The target is a thioredoxin family protein from Halomicrobium. The site in question covers its characteristic WCGPC motif and the neighboring loops and helices, and the binder is a nanobody of 122 residues.

Target sequence: MSVTLKDFYADWCGPCKTQDPILEELEEDWPDVDFEKVDVDEEQDVANEYQVRSLPTLVVENDDGVVERFVGVTQRDDLEEALQTAEA

Starting nanobody: QVQLQESGGGLVQAGGSLRLSCAKSGRTSSPYYMGWFRQAPGKEREFVAAITGSGDRTNYADSVKGRFTILRDKGMNTAYLQMNSLEPEDTAVYYCAAAVYDDNGLAVELFWGQGTQVTVSS

Modelled complex:
Amino acid sequence: MSVTLKDFYADWCGPCKTQDPILEELEEDWPDVDFEKVDVDEEQDVANEYQVRSLPTLVVENDDGVVERFVGVTQRDDLEEALQTAEA
Amino acid sequence: QVQLQESGGGLVQAGGSLRLSCAKSGRTSSPYYMGWFRQAPGKEREFVAAITGSGDRTNYADSVKGRFTILRDKGMNTAYLQMNSLEPEDTAVYYCAAAVYDDNGLAVELFWGQGTQVTVSS
């Protein structure tokens, strides 16, 4: 399974800055996962496709589609659980 | 529900000025962030300027720095975009945006206005 974590963010989003270090640490331990940052101000069609209305929004997906979606600052444990599910 | 209403758009000659206004209604809480975005025909919407709440921090796109100024009133329900030294490349639909904290403060919810046309003729 190809696993992607999409991080929908904007430069003006305060909670997104709280999320960033959590994702940076997670990425170090999950090198096979594609951590994709989606700037909602520049990639509006992608944000609309995923119906993003709040930031940050984190989407864990694999070849079968969306595994789990998180709205707001999300802690490492919840993200890892979703990543493990997406790899299975 | 939050509603945003833009006004102040129109036709102006290059070198001229316009002032856009955006009024927020529907909720009494002050937005965390208010800003302006624009979309020219055939292009993606781009960031123009934004102002944060209590900190009065402002950010500008490089293309408008020194020419545009974002302001908001003390009630934090109205934002203004003063646009000076307008160029034909500034022609676009200008959208107001607001970001409001959710109840937990862990996310900001985005709200958009309907847009106001600004046309700069040479």

Residues are numbered sequentially along each chain, not by an antibody scheme. Initially, the binder's CDR3 residues L106, V108 and L110 form backbone-to-backbone hydrogen bonds with target V73, L55 and R53, respectively. CDR1 meets target W12 and G14, while framework residues F37 and R45 reach target D41 and Q44. All structures and binding effects described here are computed, not measured. Each variant is built on and compared with the best design so far, called the baseline.

## Variant 1: positions 107 and 108

The binder changes from A to M at position 107 and V to I at position 108. A107 only grazes the target, whereas V108 rests against target W12, C13, P15 and L55. Computed binding goes down sharply, and no reliable complex is predicted. Crowding is possible, but neither change can be singled out.

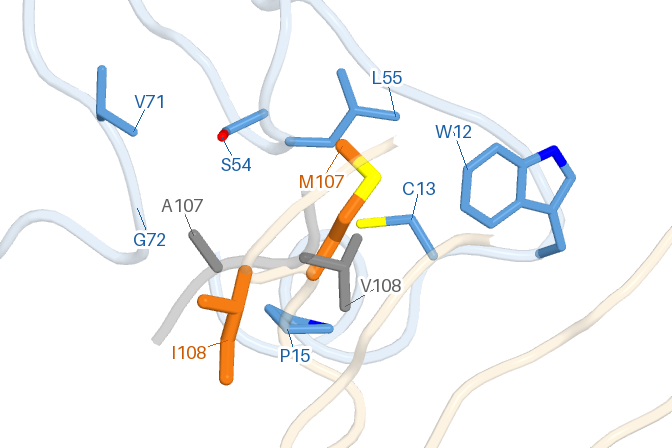
A to M at position 107 and V to I at position 108, overlaid on the baseline pose near target W12, P15 and L55, with old side chains gray, new ones orange and target residues blue. Only one of the repeated predictions is pictured each time, with dashes for its possible hydrogen bonds; the text counts only contacts that most of the models share.

## Variant 2: positions 33 and 108

Y to F at position 33, in CDR1, accompanies V to T at position 108. Both original residues contact target W12. The pair is computed to be highly unfavorable, leaving the binder's placement uncertain. Removing a hydroxyl at 33, or adding one among the nonpolar contacts of 108, could be responsible.

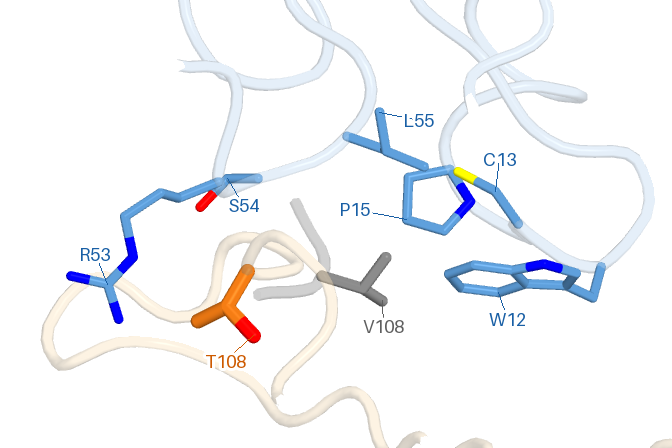
V to T at position 108, overlaid on the baseline pose near target W12, C13, P15 and L55.

## Variant 3: position 108

V to L at position 108 lengthens the side chain facing target W12, C13, P15 and L55. Computed binding goes up, and this variant becomes the baseline. Leucine keeps the backbone bond to L55 but packs only against W12, C13 and P15, a nonpolar patch it may fill better. Elsewhere, binder L110 gains contact with target R53, and binder Y32 loses its hydrogen bond to target G14.

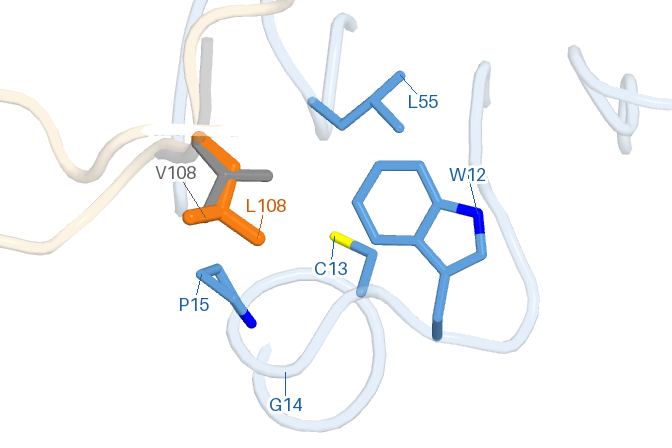
V to L at position 108, with target W12, C13, P15 and L55.

## Variant 4: positions 105 and 106

The changes are G to W at position 105, which brushes target P15, and L to W at position 106, which lies against target V73. The predicted effect is strongly negative. Both tryptophans retain the earlier contacts, including the backbone bond to V73, so these do not explain the loss.

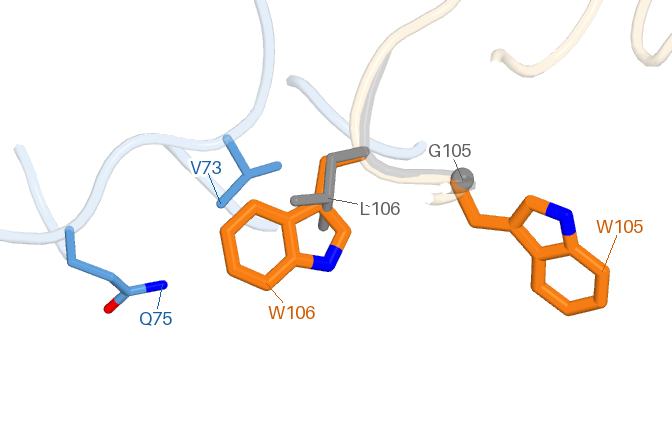
G to W at position 105 and L to W at position 106, with target V73 and Q75.

## Variant 5: position 110

L to D at position 110 replaces a side chain touching target W12, R53 and L55. By the model, this variant is far less likely to bind, and it has no dependable pose. Despite the nearby arginine, a short, charged group probably cannot replace leucine's nonpolar packing.

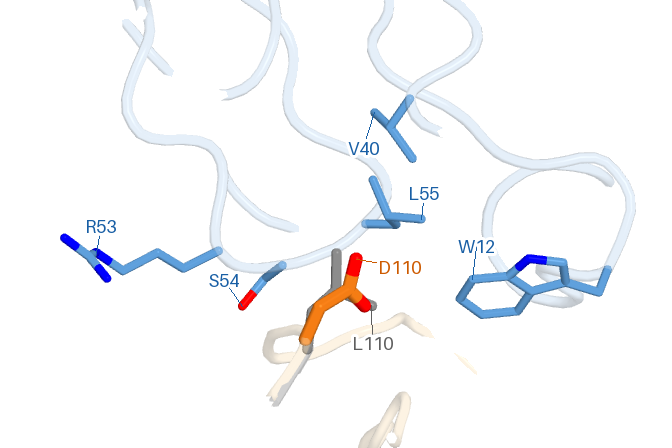
L to D at position 110, overlaid on the baseline pose near target W12, R53 and L55.

## Variant 6: position 106

L to I at position 106 reshapes the side chain resting on target V73. Computed binding falls steeply, with no convincing arrangement of the complex. Isoleucine branches closer to the backbone, which may disturb the hydrogen bond to V73.

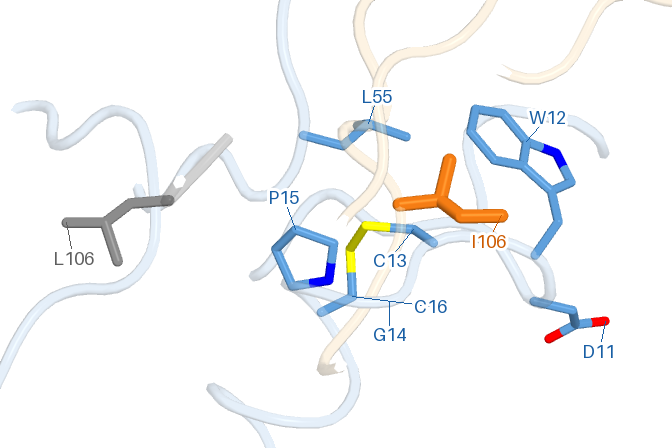
L to I at position 106, overlaid on the baseline pose, with target W12, P15 and L55.

## Variant 7: position 33

Y to R at position 33 exchanges an aromatic ring against target W12 for a flexible, charged chain. The change is computed to be favorable and joins L108 in the baseline. Arginine still lies against W12, and binder Y32 regains its hydrogen bond to the target G14 backbone. A cation–π attraction to the tryptophan ring is one possible reason.

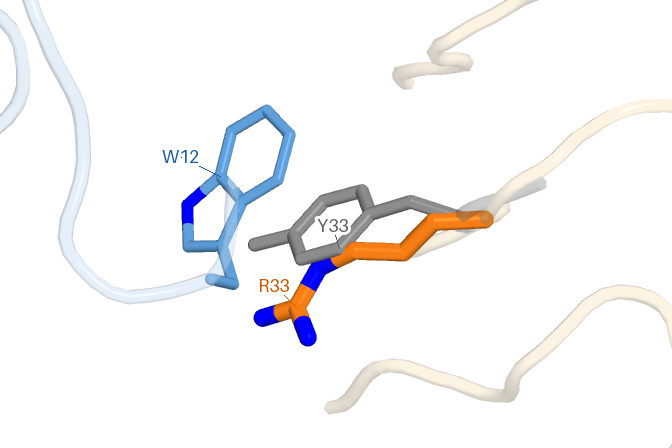
Y to R at position 33, with target W12.

## Variant 8: positions 33 and 101

R to M at position 33 is paired with Y to D at position 101, in CDR3. The original residues touch target W12 and P15, respectively. Computed binding drops greatly. Methionine maintains contact with W12, but aspartate has no lasting partner. Losing either the positive charge or the ring against proline could matter.

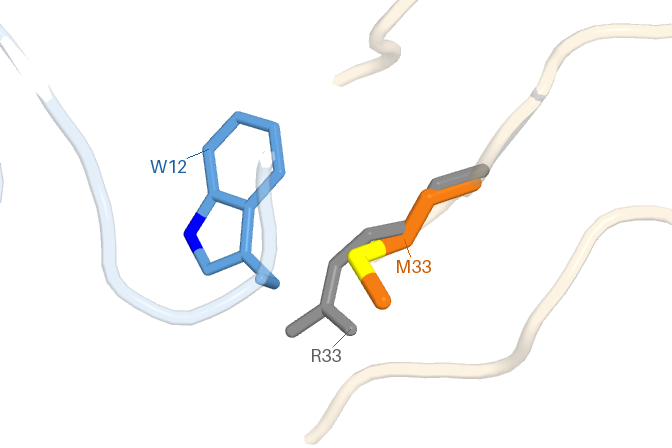
R to M at position 33, with target W12.

## Variant 9: position 106

L to N at position 106 puts an amide where leucine meets target V73. The predicted effect is large and negative, and the binder cannot be placed reliably. A polar group is probably a poor partner for valine's hydrocarbon side chain.

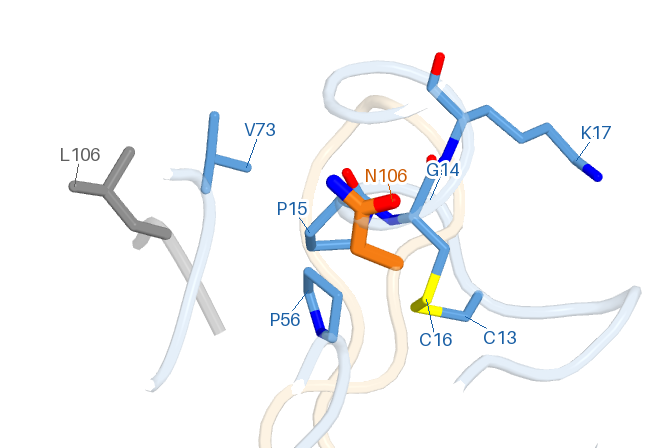
L to N at position 106, overlaid on the baseline pose, with target P15, P56 and V73.

## Variant 10: position 33

R to G at position 33 removes the side chain lying against target W12. The model makes this variant much less likely to bind. Glycine has no persistent target contact, suggesting that the lost packing matters, although added loop flexibility may contribute.

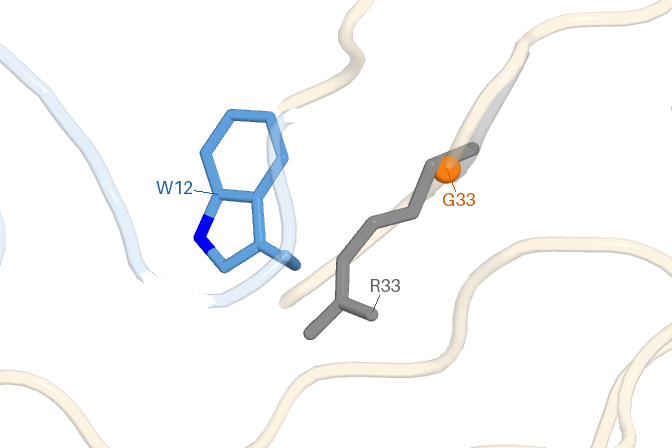
R to G at position 33, with target W12.

## Variant 11: position 101

Y to V at position 101 substitutes a small, branched side chain for the ring on target P15. This is computed to be very unfavorable, and no trustworthy pose emerges. Aromatic rings often stack well on proline, and valine probably lacks the necessary reach and flat face.

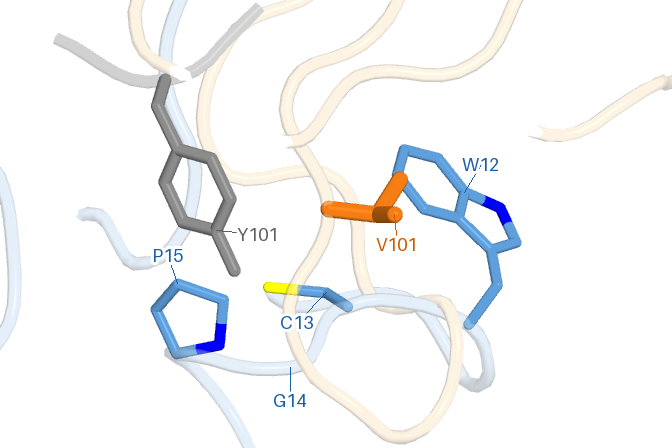
Y to V at position 101, overlaid on the baseline pose near target G14 and P15.

## Variant 12: position 33

R to F at position 33 places a nonpolar ring where arginine meets target W12. Computed binding goes down markedly. Phenylalanine still touches W12, so contact alone does not explain the difference. Arginine's charge or polar tip may supply what the ring cannot.

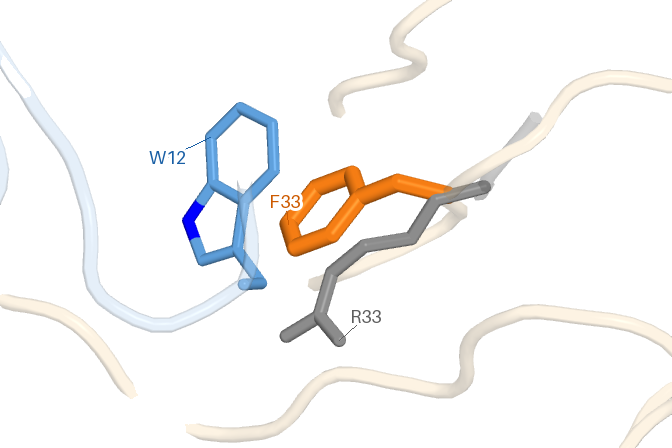
R to F at position 33, with target W12.

## Variant 13: position 108

L to N at position 108 alters the residue covering target W12, C13 and P15. The predicted effect is strongly negative, with no well-defined complex. Burying an amide on this nonpolar patch probably costs hydration while giving little in return.

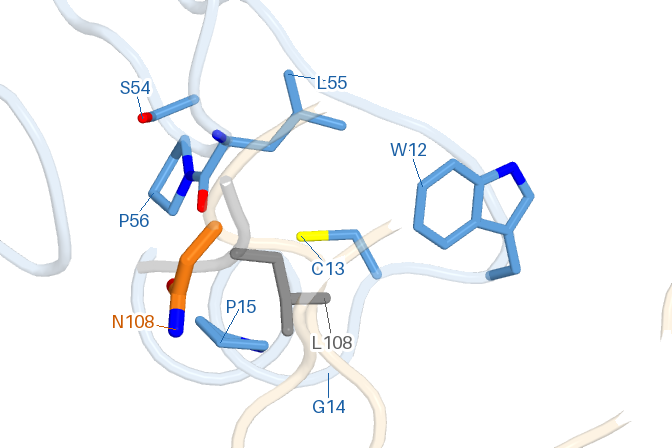
L to N at position 108, overlaid on the baseline pose near target W12, C13, P15 and L55.

## Variant 14: positions 54 and 56

In the binder's CDR2, S to P at position 54 accompanies D to Q at position 56. Neither original residue touches the target consistently. The variant is more likely to bind, by the model, and both changes enter the baseline. The new residues also lack stable target contacts, and binder Y32 loses hydrogen bonds to the backbones of target W12 and G14, so contacts do not explain the gain. Loop stiffening or removal of a negative charge might help, but the two are not separated.

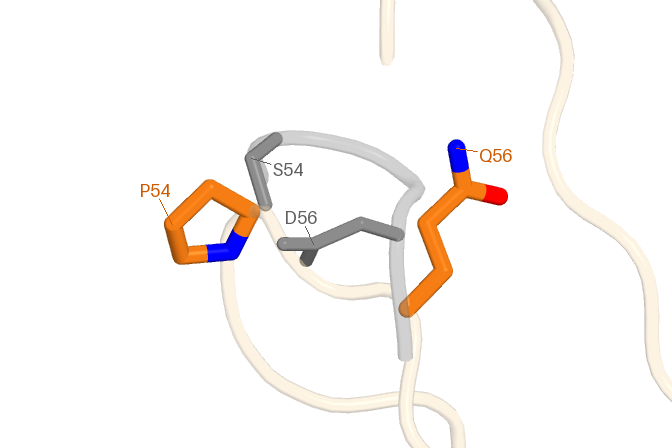
S to P at position 54 and D to Q at position 56, with no target residue near enough to show.

## Variant 15: positions 100 and 106

V to L at position 100 comes with L to N at position 106. Binder V100 has no regular target partner, while L106 contacts target V73. Computed binding declines sharply, and the pose is unresolved. Asparagine at 106 has a similar effect alone in variant 9, so little can be inferred about position 100.

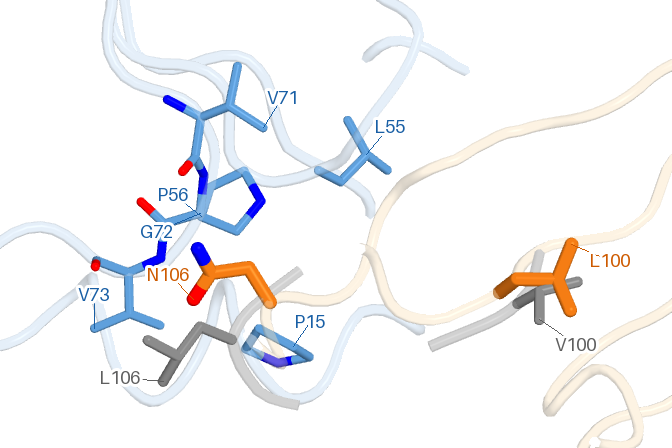
V to L at position 100 and L to N at position 106, overlaid on the baseline pose, with target P15, V71 and V73.

## Variant 16: positions 105 and 110

G to A at position 105 is combined with L to F at position 110. The glycine skims target P15, and the leucine lies against target R53 and L55. The combination is computed to be highly unfavorable. Alanine grazes target V71, phenylalanine keeps leucine's contacts and adds target W12, and binder R45 loses its backbone hydrogen bond to target Q44. Extra bulk at either position may shift the binder.

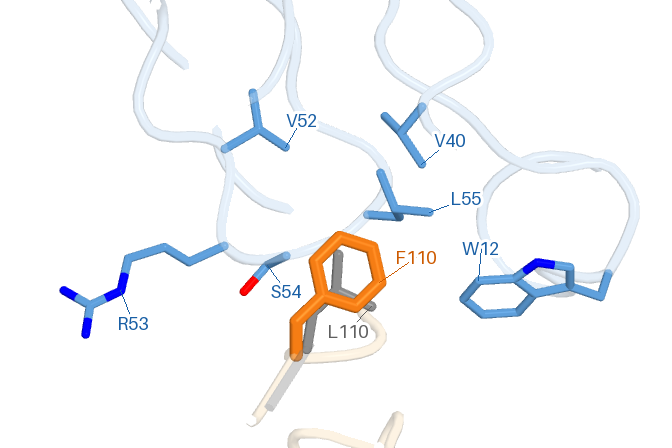
L to F at position 110, with target W12, R53 and L55.

## The resulting design

The best design is variant 14, whose computed binding is far above that of the starting nanobody and whose interface is predicted with confidence. It carries Y to R at position 33, S to P at position 54, D to Q at position 56 and V to L at position 108.

Final nanobody: QVQLQESGGGLVQAGGSLRLSCAKSGRTSSPYRMGWFRQAPGKEREFVAAITGPGQRTNYADSVKGRFTILRDKGMNTAYLQMNSLEPEDTAVYYCAAAVYDDNGLALELFWGQGTQVTVSS

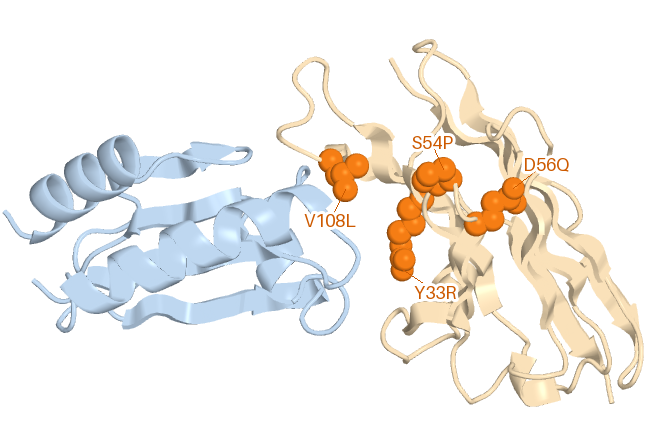
The final complex, with the target pale blue, the binder pale orange and side chains that differ from the start as orange spheres.

The predictions favor a CDR3 that hydrogen-bonds to the target's backbone and covers the adjoining surface with leucines: L106 on target V73, L108 on W12, C13 and P15, and L110 on R53 and L55. Around this core, they favor arginine at binder position 33 against target W12 and tyrosine at 101 against target P15. Binder A99 on W12 and binder R45 at target Q44 complete the interface, though neither is varied. The CDR2 pair P54 and Q56 is favored without steady target contact.

The changes to avoid, by the model, are short polar or charged replacements for the three leucines, isoleucine at 106, valine at 101, and glycine or phenylalanine at 33. Larger aromatics at 106 or 110 also fare poorly, although each is tried only alongside a replacement of G105. This target appears to select for side-chain shape as well as hydrophobicity, and keeping or adding contacts does not ensure better predicted binding.